Interface edits in a minibinder against a DUF1232 domain-containing protein

The target is a DUF1232 domain-containing protein from Methanobacteriaceae.

Target sequence: MPKIFKEFYDALTENLDSYNGQYASFIDNGPKLYKLLSNLLMNYNKELDSEDKMKINAAISYYVVPLDVIPESEYGPYGYIDDIYICVYVIKDLIKKYGIEEINQFWEEIEELSEVIEESYEKTTILLDDTDEILKYIGLIE

Starting binder sequence: QRVYTSFEKRVFKLIRINEKAIEELADYIERLLKEGSGESRKKIKYTIKKINIIIFLISSLRKLVQ

Structure prediction before any mutation:
Amino acid sequence: MPKIFKEFYDALTENLDSYNGQYASFIDNGPKLYKLLSNLLMNYNKELDSEDKMKINAAISYYVVPLDVIPESEYGPYGYIDDIYICVYVIKDLIKKYGIEEINQFWEEIEELSEVIEESYEKTTILLDDTDEILKYIGLIE
Amino acid sequence: QRVYTSFEKRVFKLIRINEKAIEELADYIERLLKEGSGESRKKIKYTIKKINIIIFLISSLRKLVQ
């Protein structure tokens, strides 16, 4: 994983560790999806077009940018649901465009990428009411 | 007078969101500095890491529209 993104990745995992496993397991998919996107942005840049780069940037930005400057610890582990949804939305679009085998080359986790995406998409869409508003806000749809 | 594409408009919006985030995070650092605790210093370091990523992302976004 690129060094500039690794420090934030480590901070995400440390914050989740602070909850002592007291959350639904799909929340742990967040840092893994962030890592995949950071790898794609830095190591697949020759194949990515400008639209792809903008979408990946939007997902990483949403993870990093606080909605209202409140620390993640005040929202608890479920404060990451929006972040996970945005990551999955972009990754599903990239999989559709490039194929899962191509995207999987940048997946460093033990879990099966397709299963992580399916679980994360299902659970976040059930829990979120206003996904179109989130997508419009970050510029992923008009 | 230039008319921007839908793509360019979305990129500019994302740049503005990231720029606003830096301002809000800088204000947060100022509040943490006034607190002056050990926990505040850890939060400052974490917040600086966020700002560094945001600066990188803004630069990357600007290249997409030049």

All structures and binding effects described here are computed predictions, not experimental measurements.

The first mutant is L14Y/L25M/Y28M/K50V. In the starting binder, Leu14 touches target Met54, Ala58 and Ile138, Leu25 meets target Pro66, and Tyr28 meets target Val69 and Pro71. Binder Lys50 lies against target Phe8 and Val64 and pairs with Glu72. The predicted effect is to weaken binding, so the start remains the running best. Binder Tyr14 loses target Met54, the salt bridge disappears, and the other new side chains make little contact. These combined losses probably explain the decline.

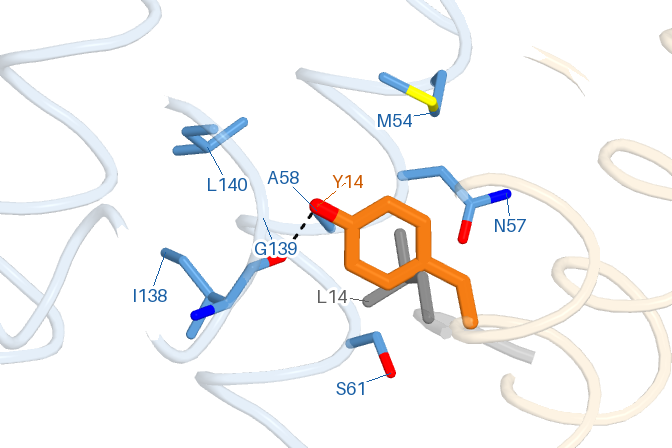
L14Y near target Met54, Ala58 and Ile138, with the old side chain gray, the new one orange and target residues blue. Only one of the repeated predictions is pictured each time, with dashes for its possible hydrogen bonds; a bond that most other predictions lack is treated as absent in the text.

In Y4P/E24M/S60L, binder loop residue Tyr4 has no steady contact, Glu24 touches target Val69, and Ser60 grazes target Asn57. Together the edits are predicted to favor binding, and this mutant becomes the running best. Binder Met24 keeps target Val69, Leu60 reaches target Leu41, and Pro4 stays unengaged. Nonpolar side chains plausibly suit these nonpolar partners better, although no edit is isolated.

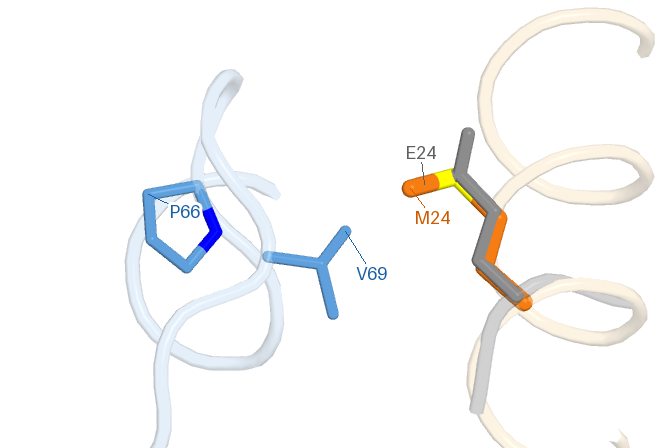
E24M beside target Pro66 and Val69.

R2H/K13R/N18L changes binder Arg2, an unengaged loop residue, Lys13, which hydrogen-bonds to the target Tyr137 backbone, and Asn18, which now grazes target Asn57 and Ser61. Predicted binding is essentially unchanged, and the edits are not kept. Binder Arg13 retains the bond and rests on target Tyr137, while Leu18 rests on target Ser61. The added packing seems to count for little.

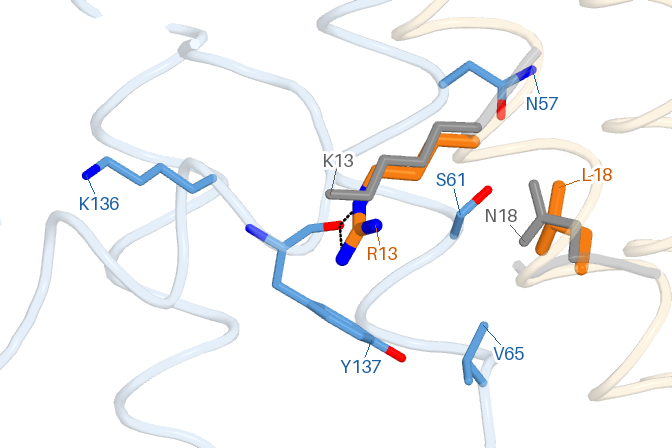
K13R and N18L with target Asn57, Ser61 and Tyr137.

F7Q/K13T/Y28I/I54V alters binder Phe7, which covers target Ser50, Glu51 and Met54, along with Lys13, Tyr28 (on target Pro71) and Ile54 (on target Ser61, Val64 and Val65). When this mutant is modeled, the complex is strongly destabilized. Binder Gln7 bonds to the target Ser50 backbone but leaves Met54. Binder Thr13 and Ile28 lose contact, and Val54 keeps only target Val64. One new hydrogen bond apparently cannot replace so much packing.

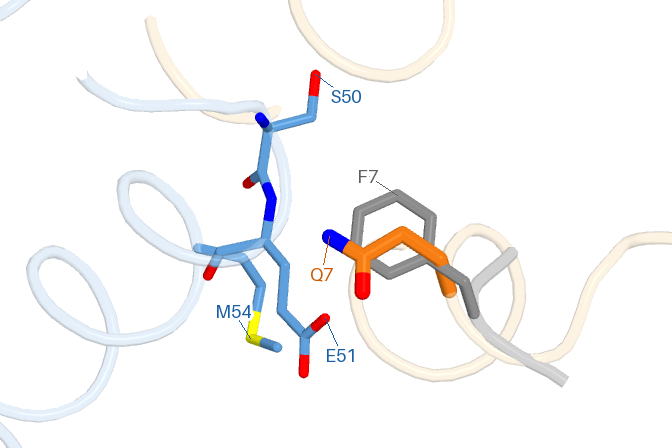
F7Q with target Ser50, Glu51 and Met54.

K13S/Y46D/I53V/F56L changes binder Lys13 and three second-helix residues: Tyr46 on target Phe8 and Ala11, Ile53 on target Ile4, Phe5, Phe8 and Val64, and Phe56 on target Ile4, Phe5 and Met42. The set makes little difference to predicted binding and is dropped. Binder Ser13 and Asp46 largely disengage, but Val53 and Leu56 still cover target Ile4 and Phe5, which may be enough to preserve this hydrophobic patch.

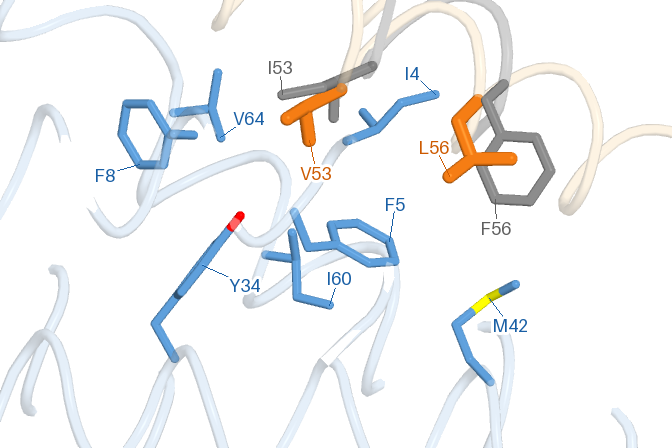
I53V and F56L with target Ile4, Phe5, Phe8 and Met42.

L14W/K49N/K50Y/I54L replaces binder Leu14 (on target Met54 and Ala58), Lys49 and Lys50 (paired with target Glu7 and Glu72), and Ile54 (on target Ser61, Val64 and Val65). In this variant, the modeled interaction is weakened. Binder Trp14 reaches target Ser61, Tyr62 and Ile138 but leaves Met54, both salt bridges vanish, and binder Leu54 keeps only target Val64. The losses seem to outweigh what the larger ring adds.

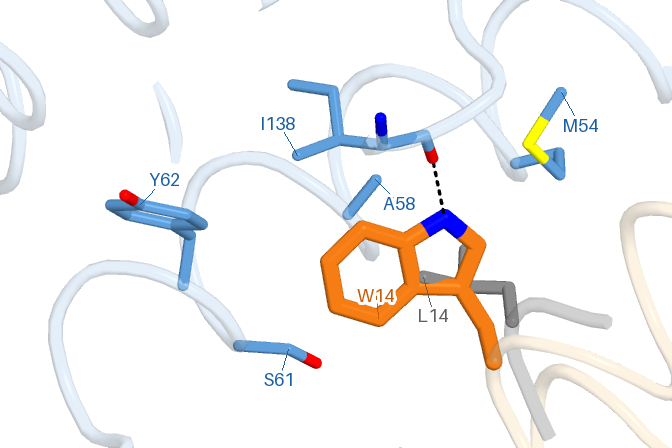
L14W among target Met54, Ala58, Tyr62 and Ile138.

N18T/K50I/I53G edits the lightly engaged binder Asn18, plus Lys50 and Ile53, which share target Phe8 and Val64. The computed effect is to weaken binding greatly. All three replacements only graze the target, and the salt bridge to target Glu72 is gone. Glycine probably leaves a cavity in the hydrophobic patch and may also loosen the helix.

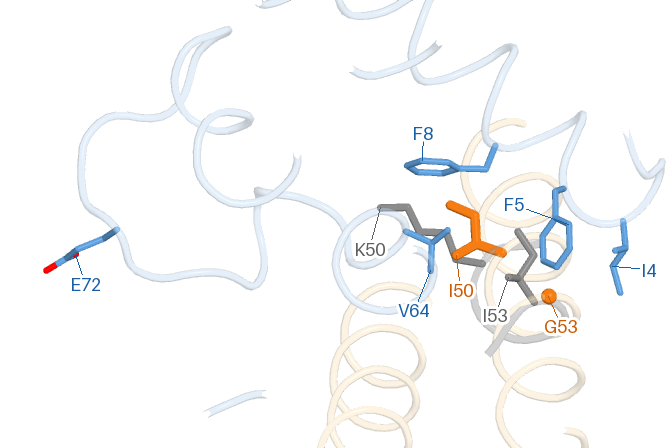
K50I and I53G with target Ile4, Phe8, Val64 and Glu72.

I53R/L60Q/L64M changes binder Ile53 in that patch, Leu60 on target Leu41, and Leu64 on target Ser50, Lys53 and Met54. These edits are predicted to disfavor binding strongly. The binder can no longer be placed reliably, so contacts cannot explain the result. Burying a charge and an amide against nonpolar residues would, however, be expected to be costly.

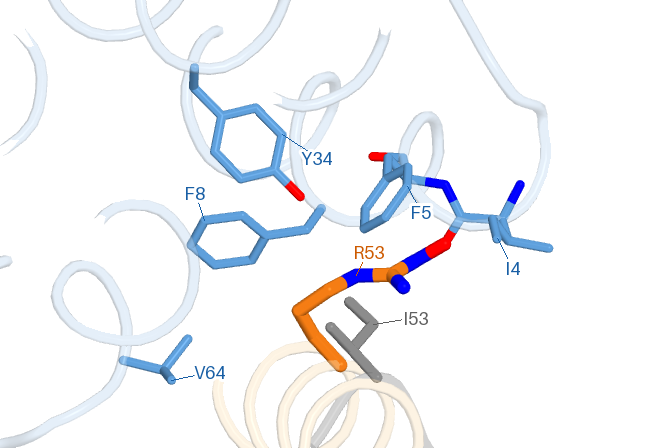
I53R with target Phe5, Phe8, Tyr34 and Val64.

R10Y/K50Y/F56W/L61N replaces binder Arg10 and Lys50, which pair with target Glu51 and Glu72, Phe56 on target Ile4, Phe5 and Met42, and Leu61 on target Met54 and Asn57. The predicted change in binding is a large decrease. Again, no trustworthy arrangement of the complex emerges. Removing two charge pairs and a hydrophobic contact is a possible cause.

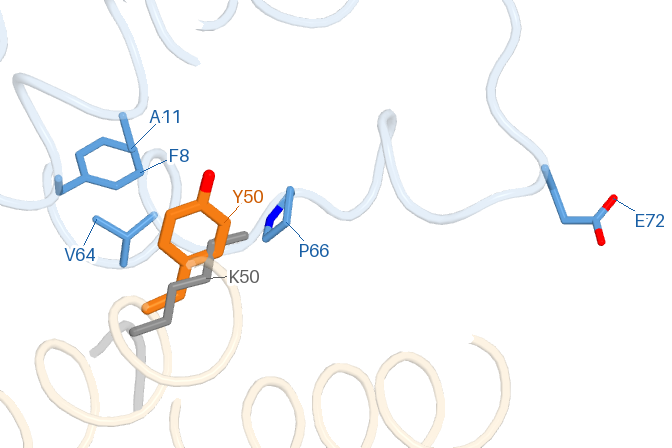
K50Y with target Phe8, Val64 and Glu72.

I53Y/F56P/L57F edits three binder residues that converge on target Phe5, with Leu57 also touching target Asn57, Ile60 and Ser61. On modeling, the complex is greatly destabilized. Binder Tyr53 gains a hydrogen bond to target Tyr34, Pro56 keeps only target Ile4, and Phe57 loses the backbone hydrogen bond with target Asn57. Proline may distort the helix, and the two new rings may crowd the interface.

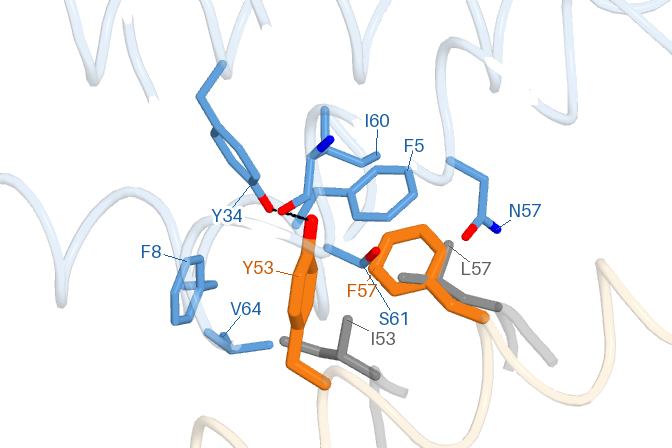
I53Y and L57F with target Phe5, Tyr34, Asn57 and Ile60.

R2H/K13R/Y46E revisits binder Arg2 in the loop, Lys13 at the target Tyr137 backbone, and Tyr46 on target Phe8 and Ala11. It is expected to make about no difference to binding and is not kept. Binder Arg13 again bonds to and rests on target Tyr137, while His2 and Glu46 have no lasting contact. As with aspartate earlier, losing the binder's Tyr46 ring appears tolerable.

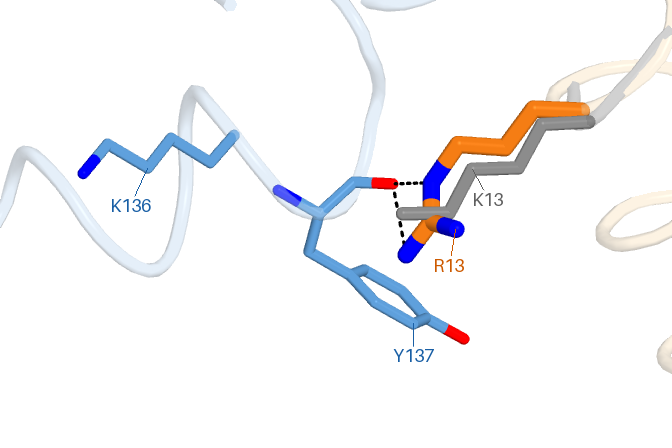
K13R beside target Lys136 and Tyr137.

F7S/N18H/L57Y changes binder Phe7 over target Met54, Asn18 near target Ser61, and Leu57 against target Phe5 and Ile60. In this variant, the predicted interaction is much weaker. Binder His18 and Tyr57 hydrogen-bond to target Ser61 and Tyr34, respectively, but binder Ser7 disengages and contacts with target Leu41 and Met42 are lost. Polar gains again seem a poor exchange for hydrophobic packing.

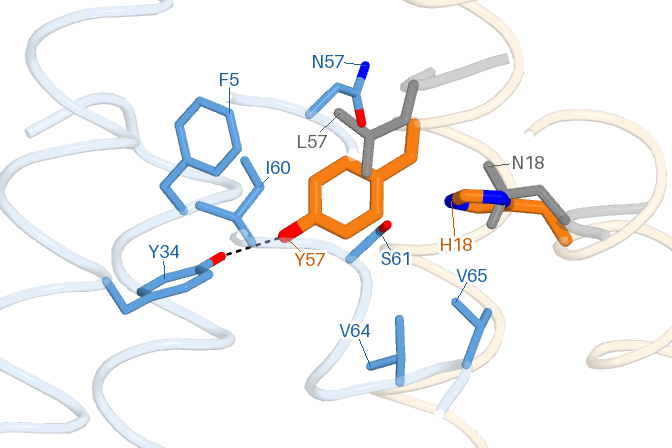
L57Y and N18H with target Tyr34, Ile60, Ser61 and Val65.

R10L/I17L/Y46F/L64I alters binder Arg10, which holds target Glu51 and the Gly139 backbone, Ile17 on target Tyr137, Tyr46 on target Phe8 and Ala11, and Leu64 on target Ser50, Lys53 and Met54. Its modeled effect is to weaken binding sharply. Binder Leu17 and Phe46 preserve their contacts, whereas Leu10 loses both polar links and Ile64 keeps only target Lys53. The latter two changes are the likelier causes.

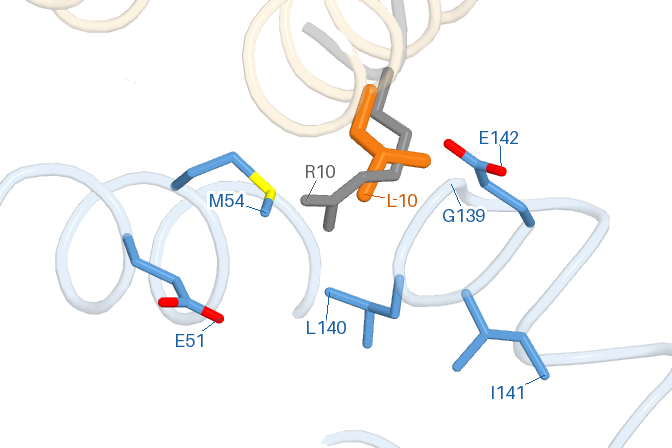
R10L with target Glu51, Met54 and Gly139.

F7I/I54L/F56Y replaces binder Phe7 on target Ser50, Glu51 and Met54, Ile54 around target Val64, and Phe56 on target Ile4, Phe5 and Met42. These edits are computed to disfavor binding. Binder Leu54 and Tyr56 keep the same partners, but Ile7 reaches only target Glu51. Reduced coverage there fits the other Phe7 replacements, though the accompanying edits may contribute.

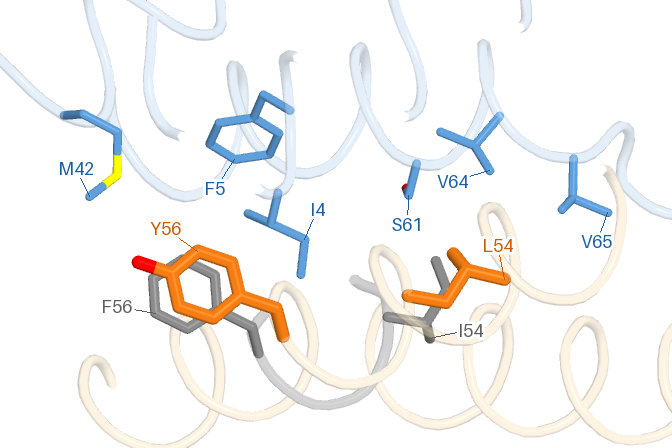
F56Y and I54L with target Ile4, Phe5, Met42 and Val64.

N18L/L25H/I53V/I55N is also built on Y4P/E24M/S60L, still the running best. There, binder Asn18 grazes target Asn57 and Ser61, Leu25 grazes target Val65 and Val69, Ile53 fills the hydrophobic patch, and Ile55 has no steady partner. Predicted binding increases, and this mutant becomes the running best. Binder His25 hydrogen-bonds to the target Val64 backbone and rests on Pro66. Binder Leu18 meets target Ser61, Val53 keeps isoleucine's partners, and Asn55 stays unengaged. Since N18L and I53V each appeared in neutral mutants, His25 is a plausible contributor, but it is never tested alone.

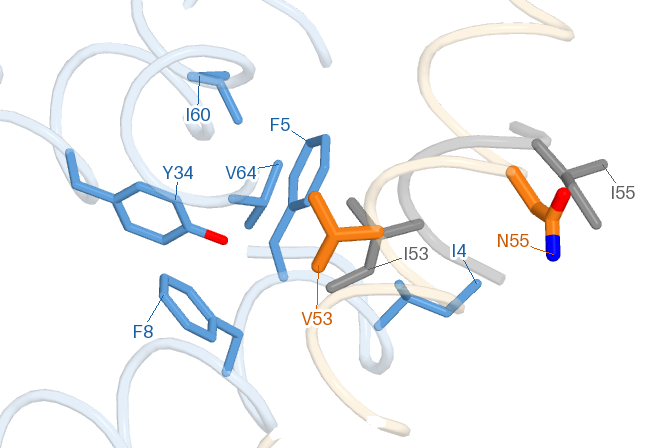
I53V and I55N with target Ile4, Phe5, Phe8 and Val64.

L14Y/M24I/V53A/L57Y changes binder Leu14, now on target Asn57, Ala58 and Ile138, Met24, now on target Pro66, and Val53 and Leu57 around target Phe5. When it is modeled, the complex is strongly destabilized. Binder Tyr14 hydrogen-bonds to target Ala58 and Ser61, and Tyr57 to target Tyr34, but Ala53 keeps only target Phe8. An underfilled patch and two bulky rings probably spoil the fit.

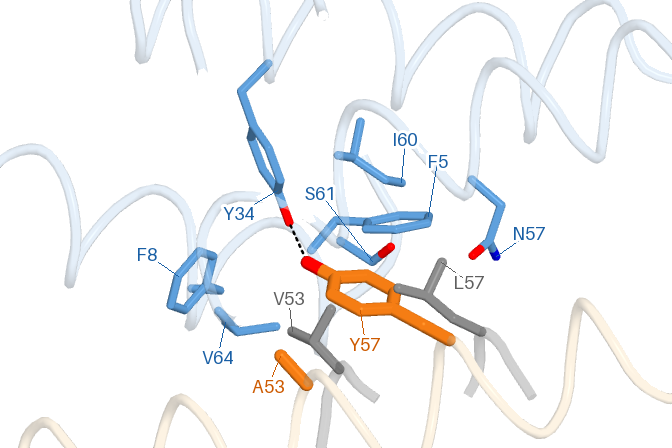
L57Y and V53A with target Phe5, Phe8, Tyr34 and Val64.

The best design overall carries Y4P/N18L/E24M/L25H/I53V/I55N/S60L. It is predicted to bind far better than the start, with a confidently modeled interface.

Final binder sequence: QRVPTSFEKRVFKLIRILEKAIEMHADYIERLLKEGSGESRKKIKYTIKKINVINFLISLLRKLVQ

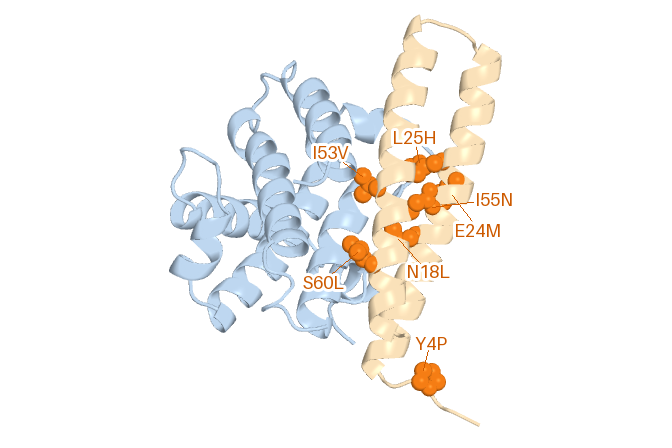
The final complex, with the target pale blue, the binder pale orange and side chains that differ from the start as orange spheres.

The predictions favor a closely fitted hydrophobic face across both binder helices, although the grouped edits make each positional preference an inference. On the second helix, they favor valine or isoleucine at 53, phenylalanine or leucine at 56, and leucine at 57, together covering target Ile4, Phe5, Phe8 and Ile60. Binder Ile54 meets target Val64, and binder leucines 60, 61 and 64 extend the face to target Leu41 and Met54. On the first helix, they favor Phe7 over target Met54, Leu14 against target Ala58, and Met24 and His25 near target Pro66. Binder Arg10 and Lys50 appear worth keeping, since every mutant replacing either fares worse, although only Arg10 retains its salt bridge in the final model. Binder positions 13 and 46 seem permissive.

The predictions disfavor aromatic rings at binder positions 14, 53 and 57, very small or charged residues at 53, smaller residues at 7, and proline within the second helix. They also disfavor hydrogen bonds gained at the expense of hydrophobic packing.